Side-chain replacements in a minibinder against bacterial MoaF protein

Target, MoaF: MPSRGRCRAFTDALIGMRNQYTYSPTERYEHIYLNDNFYAWQCLDGVEKGLADVDRCHYVQVAEDLYFFVWREKIIPTLGVILIDLQQMRTDGKIMGYQGSDFGALSNFPVGASAKILNVTRHQE

Starting binder: MTLLEALRIFLLAYKINKDDEDNPFGDGGSFIKSPEDVIEYLKSRAGDDIEDFLSDDDFEEILEEVQ

The two are predicted to dock like this:
């Protein structure tokens, strides 16, 4: 079977990474980038400690080691948009959504973090 | 999602300004404060390649929308 298929560089660069994001001394999260449209997360420390989910996302590579990452959470409806900068090992962006279970309360918080790549799992075709 | 779509969402998120809000993530490491900061960050990291994209007529409409 002839195939001109090429591995898409930006997709491979993020998919399989397990990253830790530290927002403050008391707020820390882990992301695992599963594929083009899904990532997993867990709160390791902070107000959501013990929560975890798999949510829809989108990746757009802007430059080497720089990605827009957009996601939507469903436990508390939230839209997040960040830049992931793996050259400077940090993220910054915004989370917009409801404050807890109150449908009438909307929020828009800056969410900057230092980043650490914990490991990278590579998948064979 | 295209780069233009992602950039539009990002820039509009920074147009919505919320001062002095308790942030559940603490003081944070946030370094982007405005739509202009986003553009300068992208230019510094992506150089000429992103500048050609940023001069597109569609992007100029987005800039006017977020100003």
């Amino acid at each position: 079977m002839p195939s001109r298929g090429r591995c898409r560089a930006f997709t491979d660069a993020l998919i399989g990474m397990r990253n830790q994001y530290t927002y403050s001394p008391t707020e820390r999260y882990e992301h695992i980038y599963l594929n083009d449209n899904f990532y997993a997360w867990q709160c390791l420390d902070g107000v959501e400690k013990g929560l975890a989910d798999v949510d829809r996302c989108h990746y757009v590579q802007v430059a080497e080691d720089l990605y827009f990452f957009v996601w939507r959470e469903k436990i508390i409806p939230t839209l997040g948009v960040i830049l992931i900068d793996l050259q400077q090992m940090r993220t910054d962006g915004k989370i917009m959504g409801y404050q807890g279970s109150d449908f009438g309360a909307l929020s828009n918080f800056p969410v900057g973090a230092s980043a650490k790549i914990l490991n990278v799992t590579r998948h064979q075709e | 999602m295209t780069l233009l779509e992602a950039l539009r969402i990002f820039l509009l998120a920074y147009k919505i300004n919320k001062d002095d809000e308790d942030n559940p993530f603490g003081d944070g490491g946030s370094f982007i404060k405005s739509p202009e900061d986003v553009i300068e960050y992208l230019k510094s990291r992506a150089g000429d390649d992103i500048e050609d994209f940023l001069s597109d007529d569609d992007f100029e409409e987005i800039l006017e929308e977020v100003q």

All structures and binding outcomes here were computed predictions, and none was measured in an experiment.

Changing the binder's L to S at position 7 and I to N at position 32 appeared to compromise predicted binding. S7, in the first helix, nearly lost the contact leucine had made with target F68. In the loop, N32 kept the backbone hydrogen bond to target D92 but traded packing for another hydrogen bond. Either loss of nonpolar contact could have been responsible.

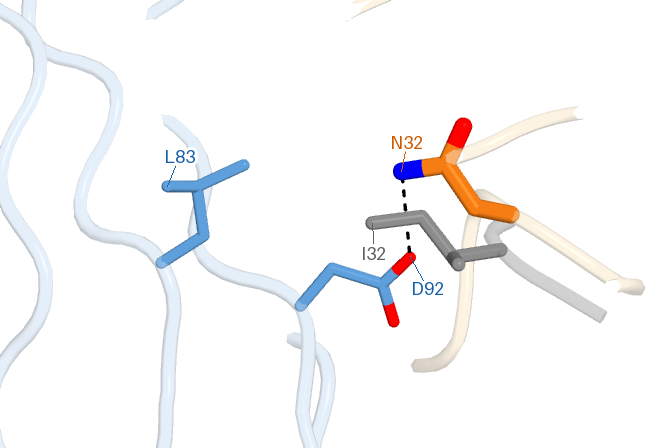
I to N at position 32 near target L83 and D92, with the old side chain gray, the new one orange and target residues blue. The close-ups each come from a single predicted structure, whose polar contacts are dashed; the text follows the consensus of the predictions, so the two can differ.

With F to N at position 31 and I to N at position 32, binding was expected to be poorer than for the starting design. F31 had rested against target R90 and D92 and bonded to D92 through its backbone, whereas N31 only grazed that aspartate. N32 behaved as before, so the loop had probably loosened its hold.

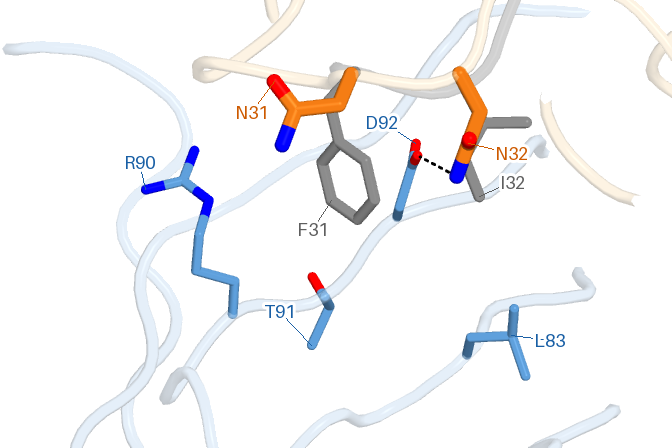
F to N at position 31 and I to N at position 32, near target R90, T91 and D92.

The mutant with A to Q at position 13 and L to K at position 42 was a weaker predicted binder than the running best. Q13 still touched target K94 but lost alanine's contact with M96 and backbone bond to N108. K42, in the second helix, left target F68 and L83, a hydrophobic patch presumably unsuited to a charge.

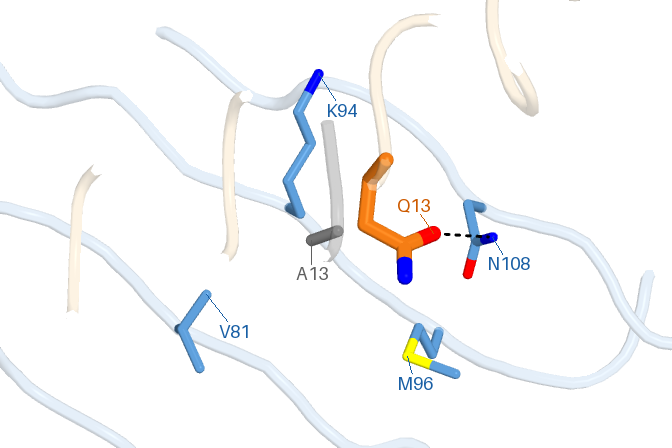
A to Q at position 13, near target K94, M96 and N108.

For T to Y at position 2 with F to G at position 10, computed affinity was lower. Position 2 remained marginal to the interface. F10 had reached from the first helix to target F68, V81, I82, L83 and G93, and glycine probably left that largely nonpolar strand surface uncovered.

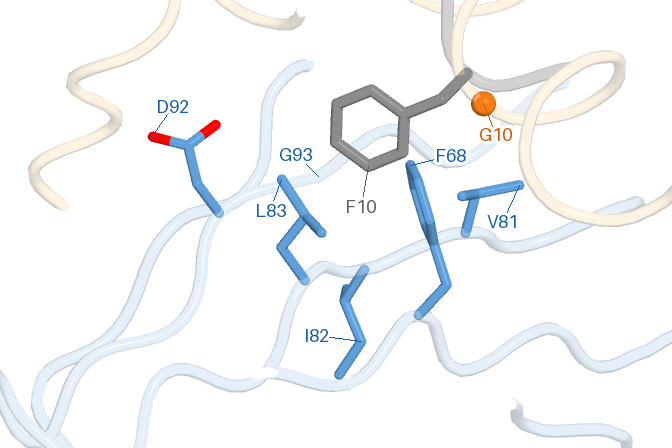
F to G at position 10, over target F68, V81, I82 and L83.

Replacements of G to N at position 28 and F to Q at position 53 appeared to boost predicted binding. Where glycine had hardly reached the target, N28 lay against its Y23 and S24 and hydrogen-bonded to the Y23 backbone. Q53, in the third helix, only brushed the target, where phenylalanine had made no lasting contact. The new loop bond was a plausible cause, though neither replacement was tested alone. Both were carried forward in the new running best.

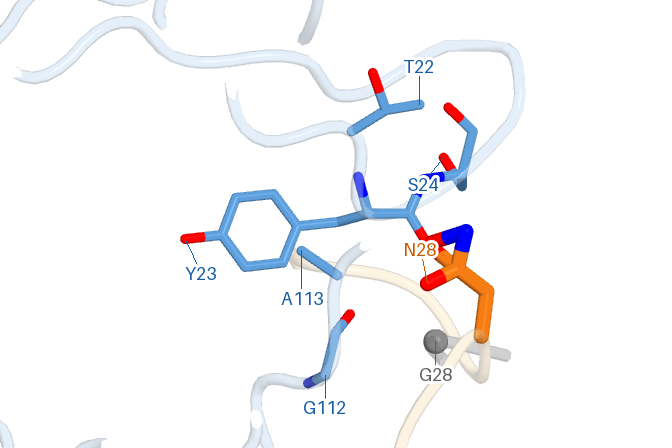
G to N at position 28, near target Y23, S24 and G112.

With R to Q at position 45 and A to F at position 46, binding was expected to be poorer. R45, in the second helix, had formed a salt bridge with target D85 and hydrogen bonds to Q87 and the backbone of E64 and D65. Glutamine bonded only to target Q88. F46 added packing around target A63 and L66, apparently too little to replace that network.

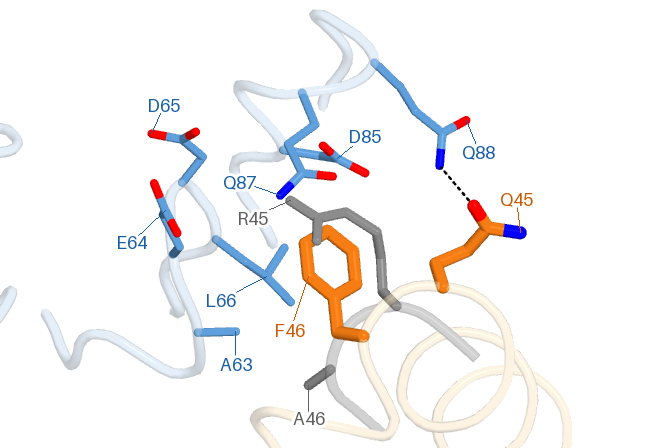
R to Q at position 45 and A to F at position 46, near target E64, L66, D85 and Q88.

The mutant carrying F to K at position 25 and S to L at position 30 was modelled as a weaker binder. K25 gained a salt bridge to target E27 and stayed against Y23, Y29 and V111, but lost the ring's contact with I95. L30 exchanged a hydrogen bond to target D92 for packing near V111. The added polar contacts seemed a poor substitute for an aromatic ring.

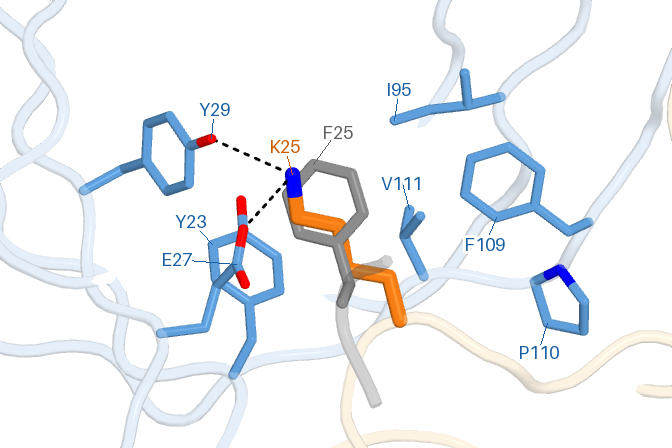
F to K at position 25, among target Y23, E27, Y29 and I95.

For M to E at position 1 with F to L at position 10, predicted affinity fell below the running best. Methionine had covered target H58, Y59, V60 and V70, while glutamate found no stable partner. L10 retained much of the ring's packing but missed target I82. The charged terminus, the smaller side chain or both may have cost binding.

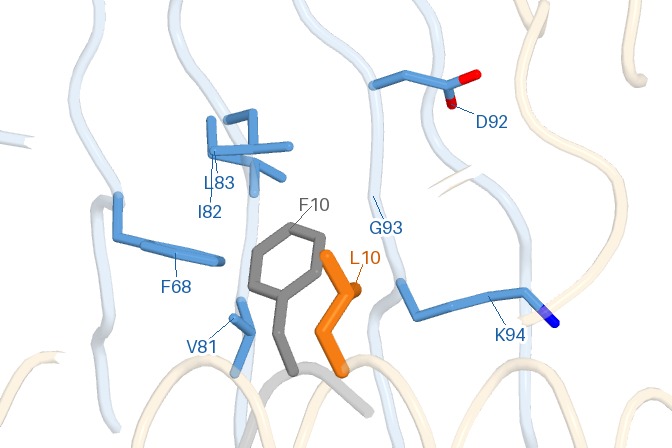
F to L at position 10, over target F68, V81, I82 and L83.

Changing F to M at position 10 and D to E at position 49 appeared to strengthen modelled binding. Flexible, nonpolar methionine preserved the contacts with target F68, V81, I82 and L83. E49, in the third helix, gave up a salt bridge to target R8 but stayed against A63 and bonded to the E64 backbone, perhaps through its longer reach. Their contributions could not be separated, and both joined the running best.

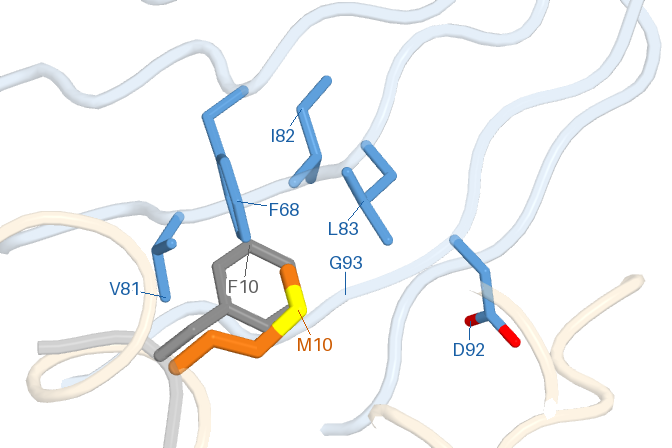
F to M at position 10, over target F68, V81, I82 and L83.

With M to K at position 10 and Q to W at position 53, binding was expected to be poorer. K10 reached a salt bridge with target D92 but lost I82, and probably paid for bringing a charge onto a hydrophobic surface. W53 abandoned glutamine's bond to the target V62 backbone for contacts near the target's N terminus.

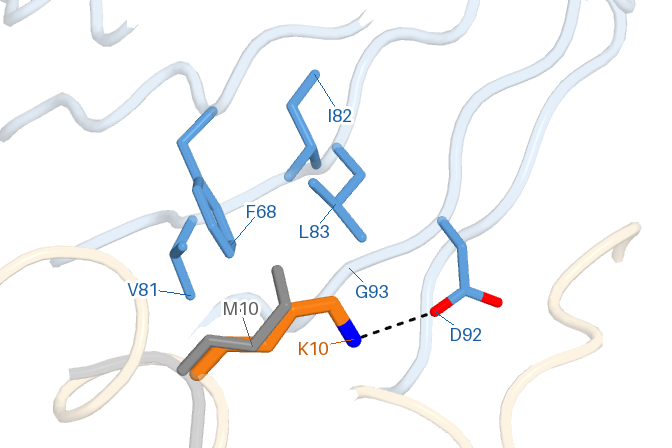
M to K at position 10, near target F68, I82, L83 and D92.

The mutant with F to D at position 25 and S to L at position 30 was a weaker predicted binder. Aspartate, short and charged, kept none of the ring's contacts with target Y23, Y29, I95 and V111. L30 again lost serine's bond to target D92, and the binder's P24 came off target F109.

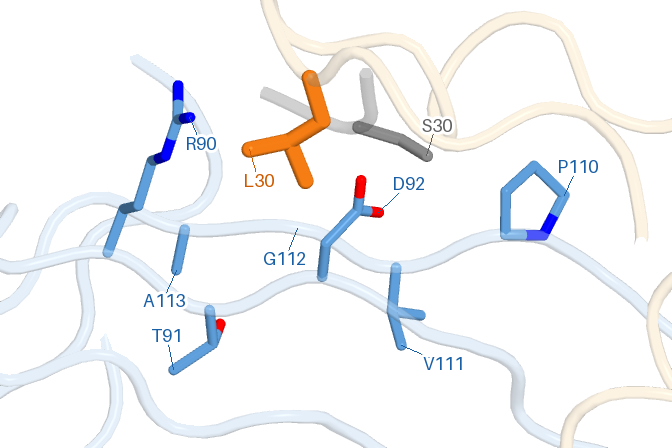
S to L at position 30, near target D92, P110, V111 and G112.

For F to D at position 25 with L to V at position 54, computed affinity was also lower. D25 again disengaged, and neither residue at position 54 held any lasting contact. Because binder S30 was intact this time, the missing ring was the likelier explanation.

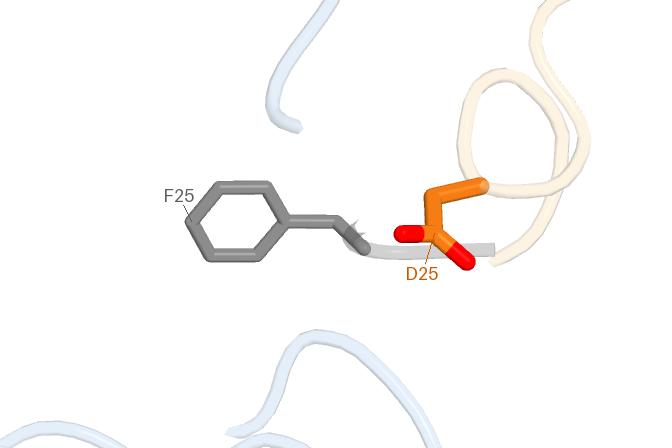
F to D at position 25, with the old binder laid onto the new pose and no target residue close enough to draw.

Replacements of L to Y at position 7 and D to S at position 27 appeared to impair predicted binding. Tyrosine met target F68 as leucine had, and serine, like aspartate, only skimmed target Y23. These contacts did not explain the result, although neighbouring binder N28 lost its bonds to the target P110 and G112 backbone.

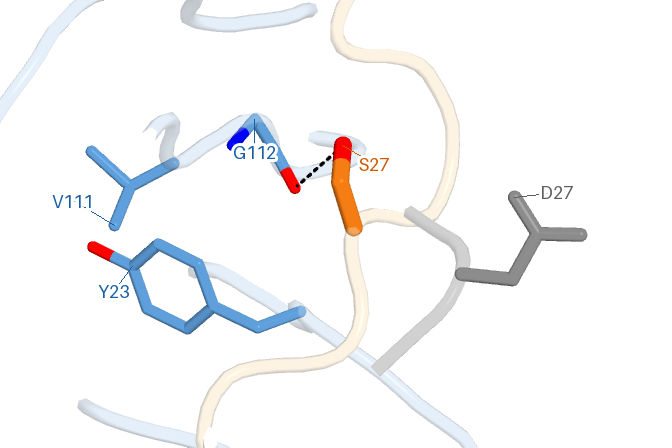
D to S at position 27 near target Y23, V111 and G112, with the old binder laid onto the new pose.

With S to L at position 30 and F to G at position 31, binding was expected to be comparable. L30 lost serine's side-chain bond but settled against target Q88, R90, T91 and D92, partly taking over from the removed ring. Both new residues bonded to target D92 through their backbones, which may have made the exchange tolerable. The running best stayed unchanged.

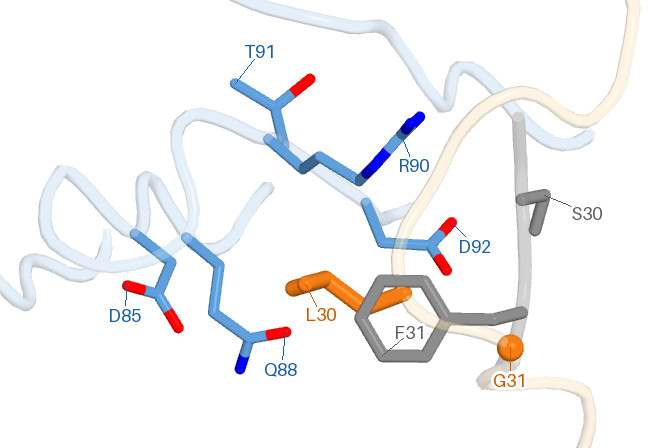
S to L at position 30 and F to G at position 31 near target R90 and D92, with the old binder laid onto the new pose.

The mutant carrying N to V at position 23 and L to F at position 42 was modelled as a weaker binder. Valine could not supply asparagine's hydrogen bond to the target P110 backbone and scarcely met F109. F42 kept target L83 and added V62, but binder M1 and L3 slipped off target V60, possibly because the added bulk shifted the first helix.

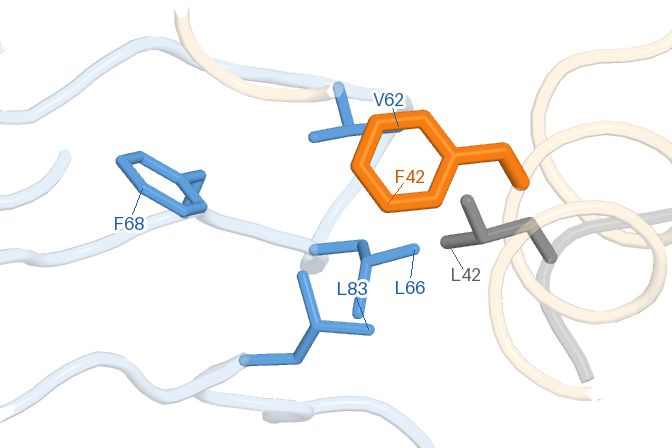
L to F at position 42, near target V62, F68 and L83.

For A to Y at position 6 with L to I at position 7, predicted affinity was lower. Y6 extended alanine's contacts with target V60 and F68 to H58, Y59 and V70, and I7 remained on target F68. However, binder M1 lost target V60 and V70, and binder L3 also left V60, suggesting that tyrosine displaced its neighbours.

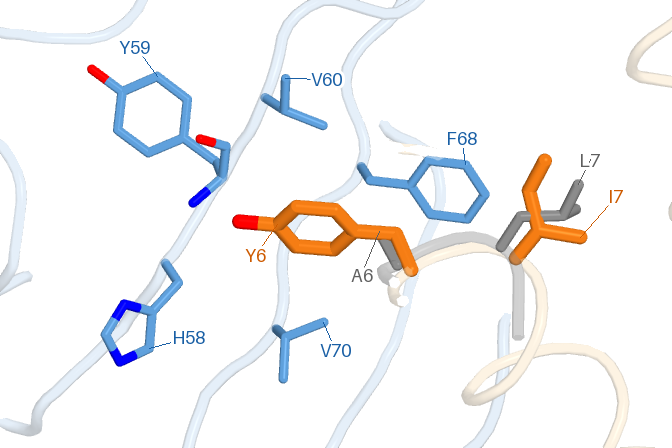
A to Y at position 6 and L to I at position 7, near target Y59, V60, F68 and V70.

Changing A to G at position 13 and I to R at position 32 appeared to compromise computed binding. Without the methyl group, position 13 lost its packing against target K94 and M96, and glycine may also have destabilised the helix. R32 kept neither isoleucine's packing nor its backbone bond with target D92.

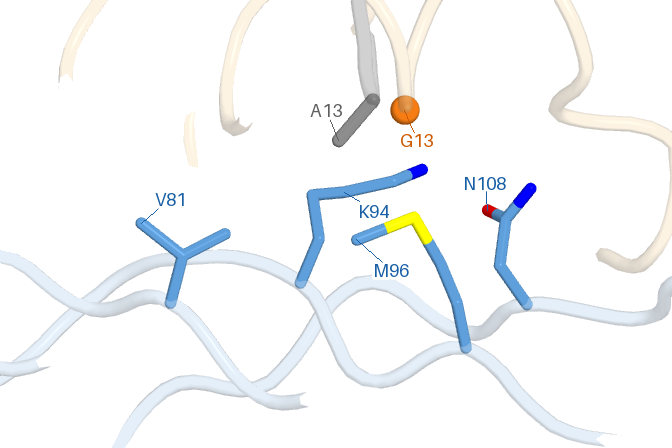
A to G at position 13, near target K94, M96 and N108.

With L to A at position 3 and K to W at position 18, binding was expected to be about the same. A3 largely withdrew from target V60 and F68. In the loop, W18 lay against target S107 and N108 but lacked lysine's bond to the L106 backbone. The effects may have been small or may have cancelled, and neither replacement was kept.

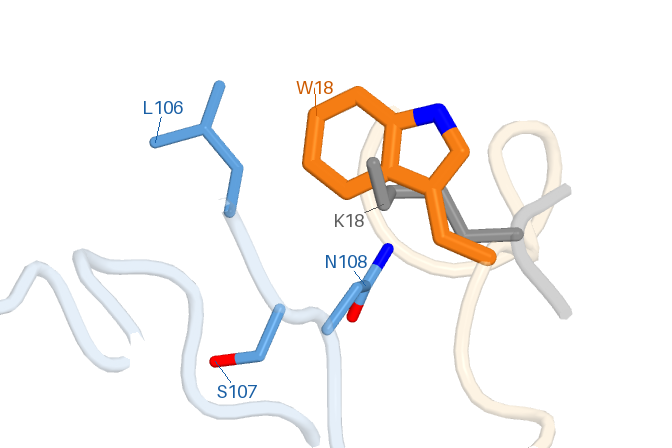
K to W at position 18, beside target L106, S107 and N108.

The mutant with Y to F at position 14 and N to G at position 23 was a weaker predicted binder than the running best. F14 still sat against target G93 and K94 but had no hydroxyl to bond with the G93 backbone. G23 lost the bond to target P110 and most contact with F109. Either missing hydrogen bond could have mattered.

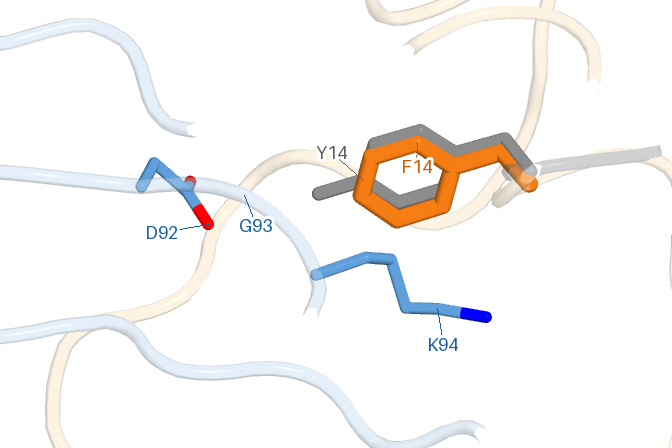
Y to F at position 14, near target D92, G93 and K94.

The best design overall combined F to M at position 10, G to N at position 28, D to E at position 49 and F to Q at position 53. It was predicted to bind far better than the start, with a confidently modelled interface.

Final binder: MTLLEALRIMLLAYKINKDDEDNPFGDNGSFIKSPEDVIEYLKSRAGDEIEDQLSDDDFEEILEEVQ

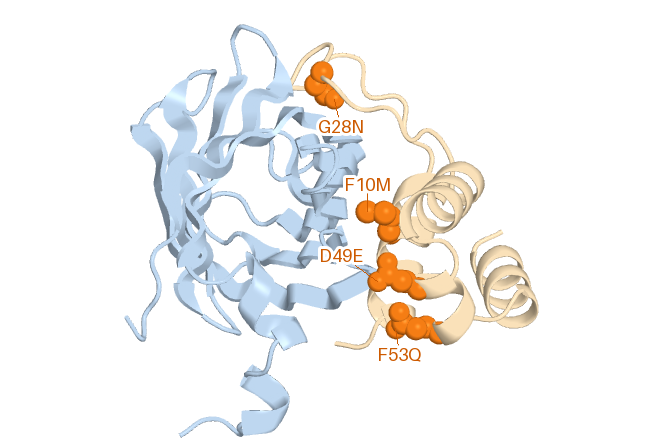
The whole final complex, with the target pale blue, the binder pale orange and the side chains that differ from the start as orange spheres.

Taken together, the predictions favored nonpolar cover for the target's strand surface at V60, F68, V81 and L83, although paired replacements left each position's role an inference. On the binder, this meant methionine at positions 1 and 10, leucine at 7 and 42, and small alanines at 6 and 13. They also favored phenylalanine at position 25, against target Y23, Y29, I95 and V111.

Around these patches, the predictions favored side chains that hydrogen-bond to the target's backbone, as binder Y14, N23, N28, E49 and Q53 did in the final design. They also favored arginine at position 45 opposite target D85, and a loop at positions 30 to 32 that kept its backbone bonds to target D92. Binder positions 3 and 18, and 30 and 31, tolerated particular paired changes. The changes to avoid were charges at positions 1, 10, 25, 32 and 42, glycine at 10 or 13, and extra bulk at 6 or 42, even where these brought new contacts.